Researcher: The target is an RNA polymerase sigma-70 factor of the ECF subfamily from Fodinibius, possibly just one domain of it.

Target sequence: MIPSGSIKRLNSIWMNNSDQEREQFESLYQSHSDKVYRLCVGYLQDESEVKDLFQQVMLNIWNNIDSFRGESKISTWIYRITVNTAITYSKNQQKLDQRFKLETDFGDVEYSQAGKPSLDPLPQLRELHDCIHNLEKQNRLIITLYLEGLSYKKIGEVVGISENYVGVKINRIKKKLEKLMRSTNEFE

Starting minibinder: MEEEVVDEALDLLDEIESDPSVSRSDKAEARNLKRKIRKYRRSGNHRMLKGAIVLTGFPLEQFA

Structure prediction before any mutation:
Amino acid sequence: MIPSGSIKRLNSIWMNNSDQEREQFESLYQSHSDKVYRLCVGYLQDESEVKDLFQQVMLNIWNNIDSFRGESKISTWIYRITVNTAITYSKNQQKLDQRFKLETDFGDVEYSQAGKPSLDPLPQLRELHDCIHNLEKQNRLIITLYLEGLSYKKIGEVVGISENYVGVKINRIKKKLEKLMRSTNEFE
Amino acid sequence: MEEEVVDEALDLLDEIESDPSVSRSDKAEARNLKRKIRKYRRSGNHRMLKGAIVLTGFPLEQFA
Repeated sequence: MIPSGSIKRLNSIWMNNSDQEREQFESLYQSHSDKVYRLCVGYLQDESEVKDLFQQVMLNIWNNIDSFRGESKISTWIYRITVNTAITYSKNQQKLDQRFKLETDFGDVEYSQAGKPSLDPLPQLRELHDCIHNLEKQNRLIITLYLEGLSYKKIGEVVGISENYVGVKINRIKKKLEKLMRSTNEFE
Repeated sequence: MEEEVVDEALDLLDEIESDPSVSRSDKAEARNLKRKIRKYRRSGNHRMLKGAIVLTGFPLEQFA
């Protein structure tokens, strides 16, 4: 539990520095942060990385909130930022891993003990999430958007590929997930 | 962004990291946010710095 004095002090700062941009961001956070978080969980397995990615997505939304002009639905815009941020996050992790390998030798292997994110109450859904993490990262984004209920057309707009190619990828992903889960078919 | 606001946000995040009642996951979240605040302050990225400060208020709501 966070000390109440610290919360009161931070709240006082916010009230004195309140502006329209912060209020806009707060409304967006309250209405959309859980779909952002679900995409982060579908993309990355490590809880520490999921939370780091989530923070980066929310900061990128903040940085671009003035450029949203209502030409698309707000949810589509948020999904696009989330997907772009996730891809950039993976590229930056690859660069950091290369630097650490060069600097530290390959003699030390350190394993992260961060717990898995807690998302769902059902074992079958947890098994599905684990199987999704066996997919290549782009395919994790595509299937997670599909499970969120987006149409093939909307998924294509979000990830920057044709609707037809989305259909091909989803069909392949479904077959791979069915094979991994045997008789479990949550896509039907 | 006033330096007093930045210092108070960092102090709050230090308190979260030091609080034994806060989960390891939430402490890692606070640590990550401190790194981002310090990064943007150091680089002079005032817009992202403001965003990181604003975001400190929302992780607190998740703790409640």

Modeller: Every structure and effect here comes from computational prediction, with nothing measured in a lab.

Researcher: The first step is E8I/G51W/F58M in the binder. E8 rests against target I13, G51 grazes target L59 and W62, and F58 lies on target F25, E26 and Y29. What happens to predicted binding?

Modeller: It gets much weaker, and no reliable bound pose emerges. Tryptophan may be too large for the space at G51, and methionine gives up an aromatic ring, but their effects can't be separated from each other or from E8I. The starting design remains the reference, our best so far.

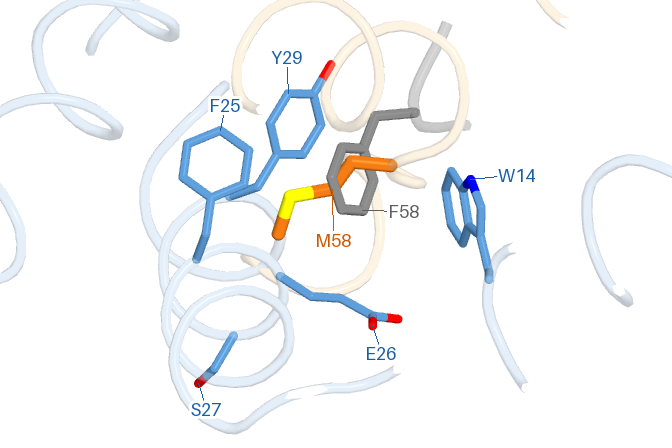
F58M overlaid on the reference pose near target F25, E26 and Y29, with the old side chain gray, the new one orange and target residues blue. The close-ups each come from a single predicted structure, whose polar contacts are dashed; only those that persist from model to model count as bonds in the text.

Researcher: L12, in the binder's first helix, packs against target S6 and L10. Say whether L12F is predicted to hurt or help.

Modeller: It hurts badly, so leucine stays. Phenylalanine touches L10 but no longer S6. A rigid ring may fit poorly here, though that small contact change hardly explains so large a drop.

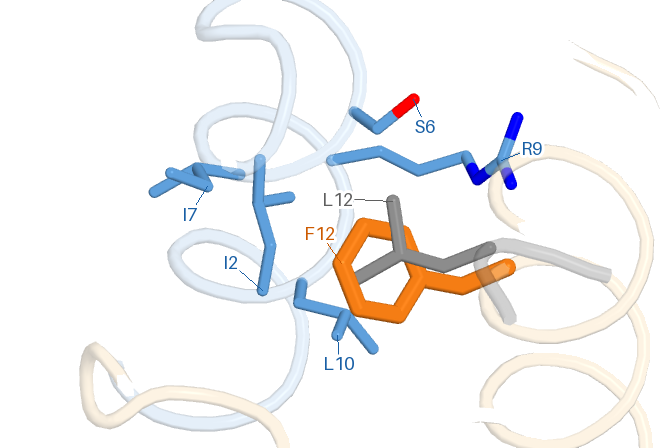
L12F beside target S6 and L10.

Researcher: M48, in the binder's third helix, sits against target L59 and N63. Up, down or flat: predicted binding after M48Q?

Modeller: Far down. Glutamine keeps N63 but loses L59. It is about as long as methionine, so the likely trouble is its polar amide, a poor partner for leucine. We keep methionine.

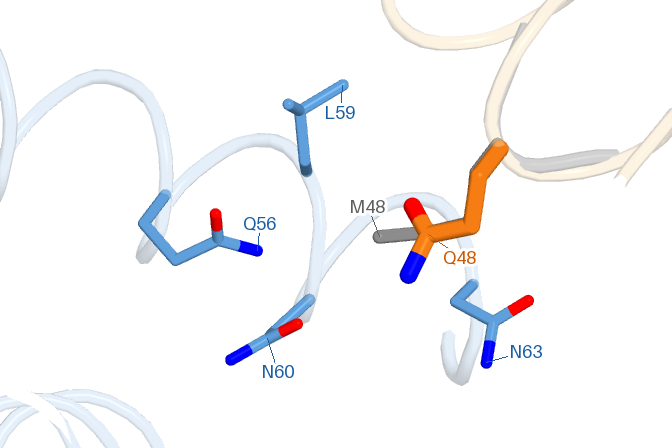
M48Q with target L59 and N63.

Researcher: E29, in the binder's second helix, forms a salt bridge with target K51, and its backbone hydrogen-bonds to target Q55. Going by the prediction, would I regret ordering E29R?

Modeller: Probably; modelled binding gets much worse. The backbone bond survives, but the salt bridge goes. Binder K36 also loses its hydrogen bond to target Q55, and binder L55 leaves target F25. Placing a positive charge beside a lysine plausibly turns attraction into repulsion. The reference stands.

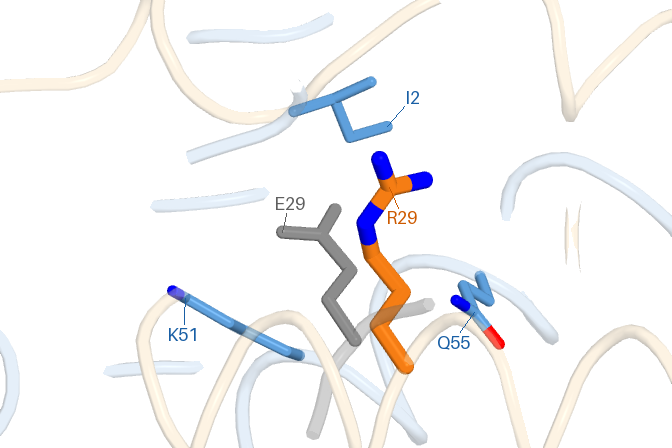
E29R with target K51 and Q55.

Researcher: What does the model expect from F58W alone? The phenylalanine, in the binder's tail loop, covers target F25, E26 and Y29.

Modeller: Much weaker binding. Tryptophan holds E26 and Y29 but misses F25, and the pose shifts. Binder L12 comes off target L10, binder L55 comes off target F25, and binder K50 loses its salt bridge to target D19. The larger ring seems to dislodge its surroundings, so phenylalanine stays.

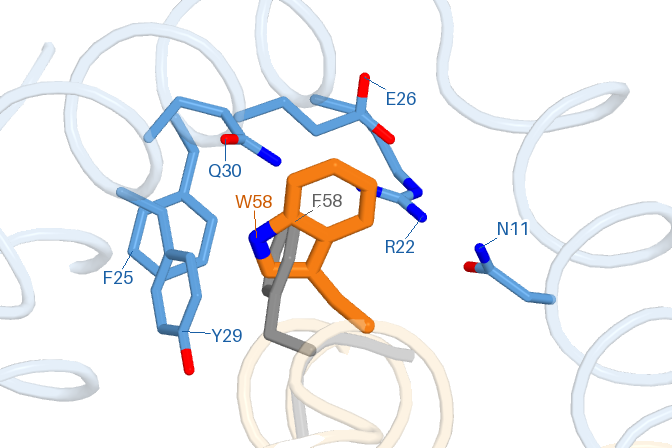
F58W near target F25, E26 and Y29.

Researcher: Binder R47, in the third helix, makes salt bridges with target E21 and D66, and both packs against and hydrogen-bonds to target W62 and N63. Does R47I help or hurt in the prediction?

Modeller: It hurts severely, leaving no dependable pose, and is dropped. Isoleucine has neither arginine's reach nor its charge, so it presumably cannot serve this acidic patch.

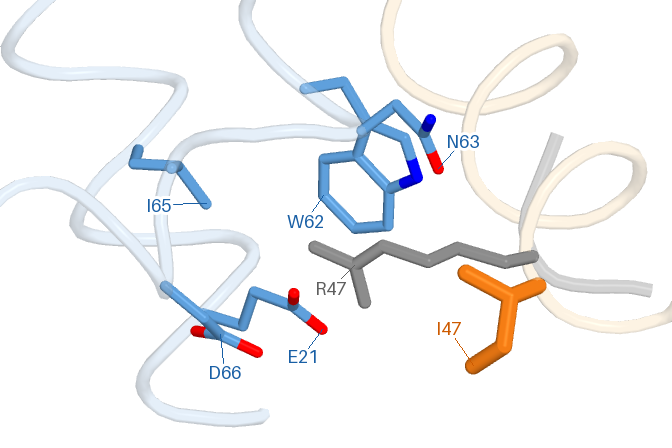
R47I overlaid on the reference pose near target E21, W62, N63 and D66.

Researcher: V54, in the same binder helix, nestles against target R22, F25 and W62. Is computed binding up, down or flat with V54P?

Modeller: Sharply down, and the model cannot place the binder with confidence. Proline lacks the backbone NH that helical hydrogen bonding needs, so it may distort the helix just where it meets the target's aromatic rings. The reference is unchanged.

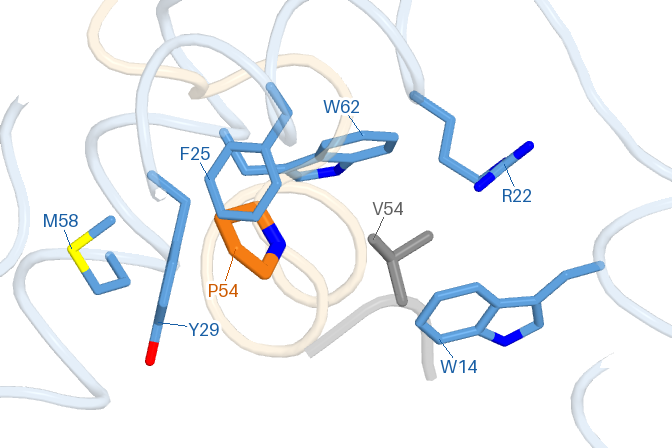
V54P overlaid on the reference pose near target R22, F25 and W62.

Researcher: Next is L12T/L33T/K36M. Binder L12 touches target S6 and L10, and L33 brushes target Q55. K36, in the second helix, salt-bridges to target D52, hydrogen-bonds to Q55 and packs against Q55 and L59. Is this an order I'd regret?

Modeller: Probably; predicted binding is worse, though not drastically. T12 keeps leucine's contacts and adds a hydrogen bond to target R9, T33 bonds to target Q55, and binder D26 engages target M1 and I2. But M36 retains only the packing, while binder S25 loses its bond to target E47 and binder E29 its bond to target Q55. Losing the D52 salt bridge may outweigh the gains, although this step cannot isolate that. None of these replacements is kept.

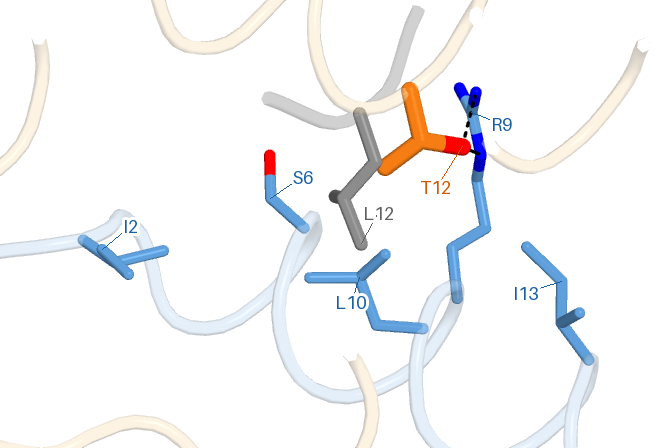
L12T with target S6, R9 and L10.

Researcher: What happens to modelled binding with S25A/K36Y/M48Q? Binder S25 hydrogen-bonds to target E47 and K51, K36 engages target D52, Q55 and L59, and M48 meets target L59 and N63.

Modeller: It weakens greatly, with no convincing pose, so the reference holds. M48Q was already very damaging alone. Removing the serine hydroxyl and the lysine charge could add to the harm, but we can't tell from this combination.

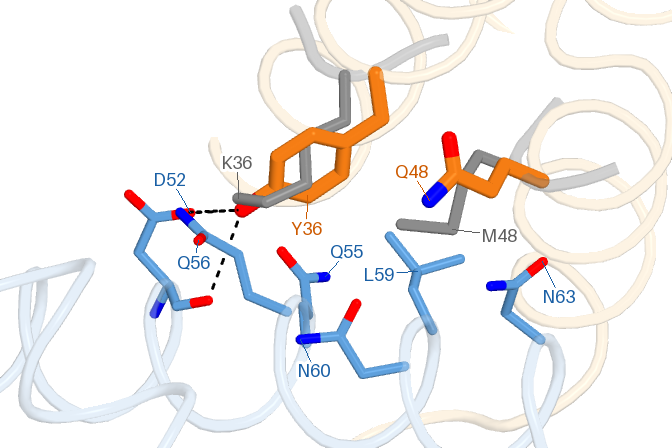
K36Y and M48Q near target D52, Q55, L59 and N63.

Researcher: Say whether V5Y/R47I/V54W should help or hurt. Binder V5 only skims target I13, R47 links to target E21, W62, N63 and D66, and V54 contacts target R22, F25 and W62.

Modeller: It is predicted to hurt heavily, and no trustworthy complex forms. R47I did that by itself, so we learn little about the two new aromatics, even if tryptophan might crowd position 54. We discard the set.

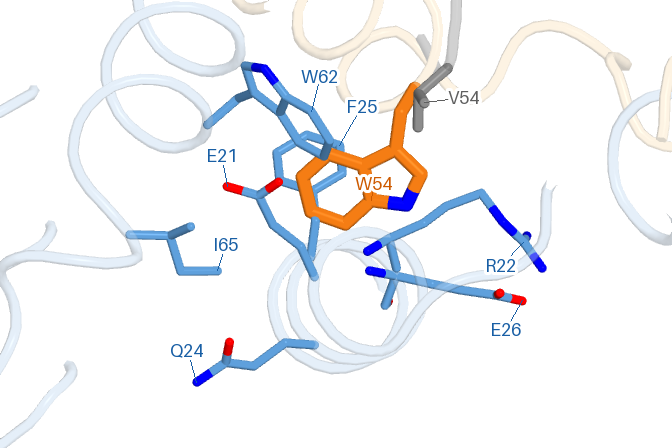
V54W overlaid on the reference pose near target R22, F25 and W62.

Researcher: Back to binder M48 and its packing against target L59 and N63. Up, down or flat in the model after M48N?

Modeller: Far down, without a settled pose. Asparagine is polar like glutamine, and shorter. Both results suggest that target L59 needs a nonpolar partner with enough reach, and methionine stays.

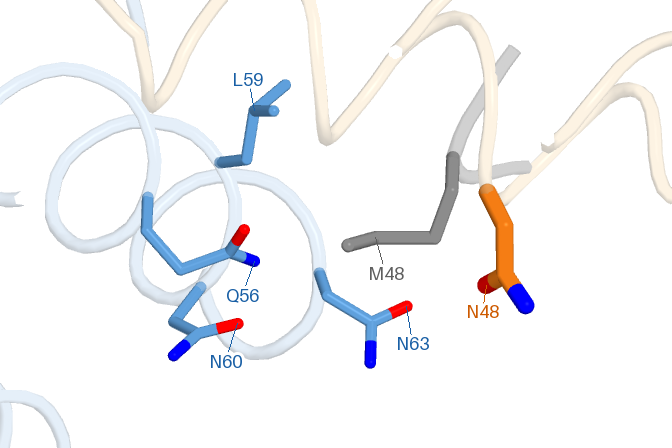
M48N overlaid on the reference pose near target L59 and N63.

Researcher: Would the predictions make me regret A28I/V54I/E61P? Binder A28, in the second helix, and E61, in the tail, have no consistent target contact. V54 sits against target R22, F25 and W62.

Modeller: No, predicted binding improves, and this becomes the reference. I28 packs against target E47, S48 and K51, I54 keeps valine's partners, and P61 reaches target F54. The pose shifts, bringing binder M1 and V5 onto target W14 and binder L33 onto target Q55. Extra nonpolar contact from previously idle positions is a plausible reason, and proline suits a loop better than a helix. No single replacement can take the credit.

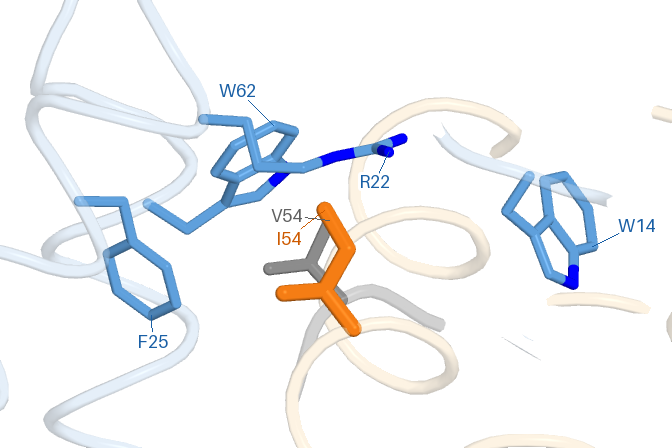
V54I with target R22, F25 and W62.

Researcher: On that reference, what happens to predicted binding with G57V? The glycine ends the binder's third helix and makes only glancing contact with target I7.

Modeller: Nothing really; it's roughly unchanged. Valine picks up target L10, while binder M1 lets go of target W14. There seems to be room for it but no net benefit, so glycine stays.

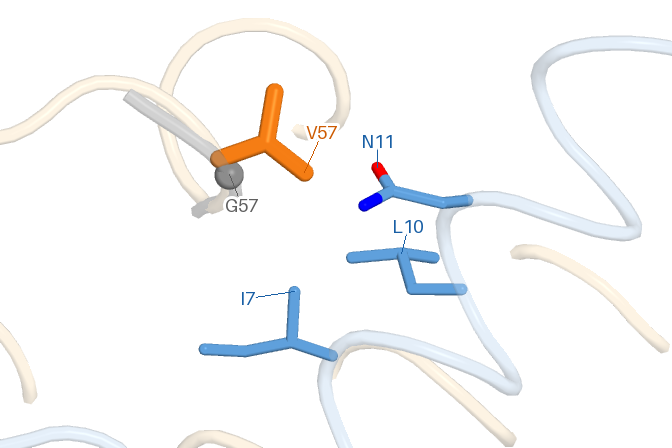
G57V near target I7 and L10.

Researcher: Is E29M/A52S/L55K expected to hurt or help? Binder E29 pairs with target K51 and bonds through its backbone to target Q55. In the third helix, A52 grazes target L59, and L55 lies among target F25, Y29, M58 and L59.

Modeller: It hurts greatly in the prediction, and no credible pose remains. Lysine would push a charge into a hydrophobic patch, and methionine cannot form the K51 salt bridge. Either could be responsible, and A52S can't be judged separately. We keep the reference.

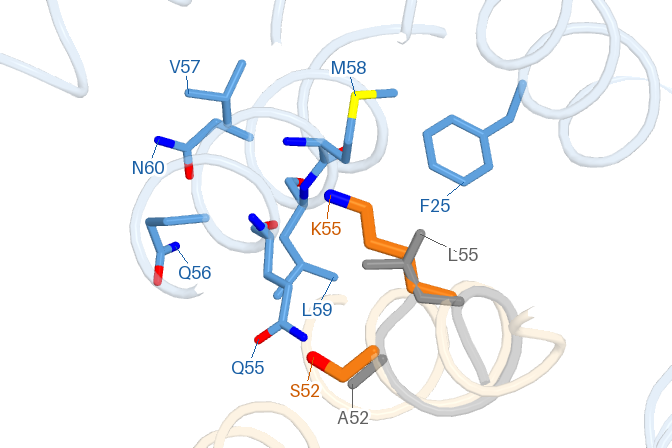
L55K and A52S overlaid on the reference pose near target F25, Q55, M58 and L59.

Researcher: Binder E29 packs against target K51, salt-bridges to it and makes that backbone bond to target Q55. Up, down or flat: predicted binding after E29D?

Modeller: Up, and it becomes the reference. Aspartate preserves all those interactions, while binder M1 and V5 leave target W14 and binder L12 leaves target S6. The contacts don't explain the gain. Perhaps the shorter acid pairs with the lysine at less cost in flexibility, which would fit the preference for negative charge suggested by E29R.

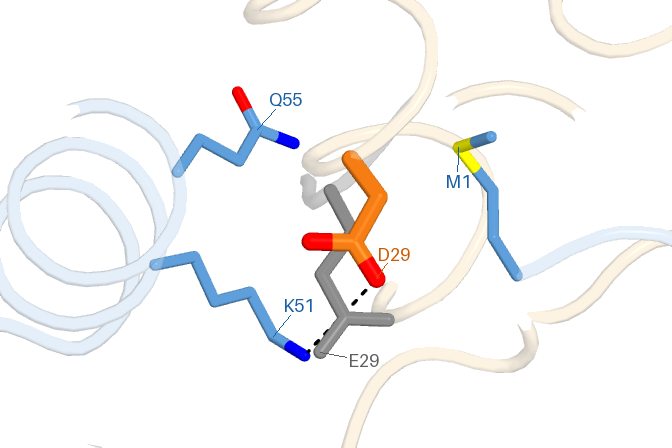
E29D with target K51 and Q55.

Researcher: Which design comes out best overall?

Modeller: The one carrying A28I/E29D/V54I/E61P. It is predicted to bind far better than the start, with a confidently modelled interface.

Final sequence: MEEEVVDEALDLLDEIESDPSVSRSDKIDARNLKRKIRKYRRSGNHRMLKGAIILTGFPLPQFA

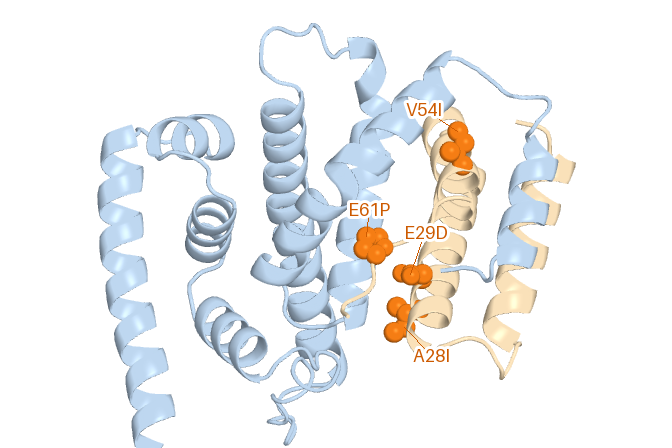
The final complex, with the target pale blue, the binder pale orange and side chains that differ from the start as orange spheres.

Researcher: What does this target want from a binder?

Modeller: The predictions favor nonpolar side chains of the right size against target F25, Y29, M58, L59 and W62. The binder supplies methionine at 48, isoleucine at 54, leucine at 55 and phenylalanine at 58. Its I28 and P61 extend the packing, though they were tried only together with I54.

Around that patch, the predictions favor complementary charges: binder R47 facing target E21, and an acid, preferably aspartate, at binder 29 facing target K51. Binder K36 and K50 pair with target D52 and D19, but neither was replaced alone.

They argue against polar amides at binder 48, a positive charge at 29, isoleucine at 47, proline at helical position 54, and larger rings at 12 or 58. Lysine at 55 is also suspect, though seen only in combination.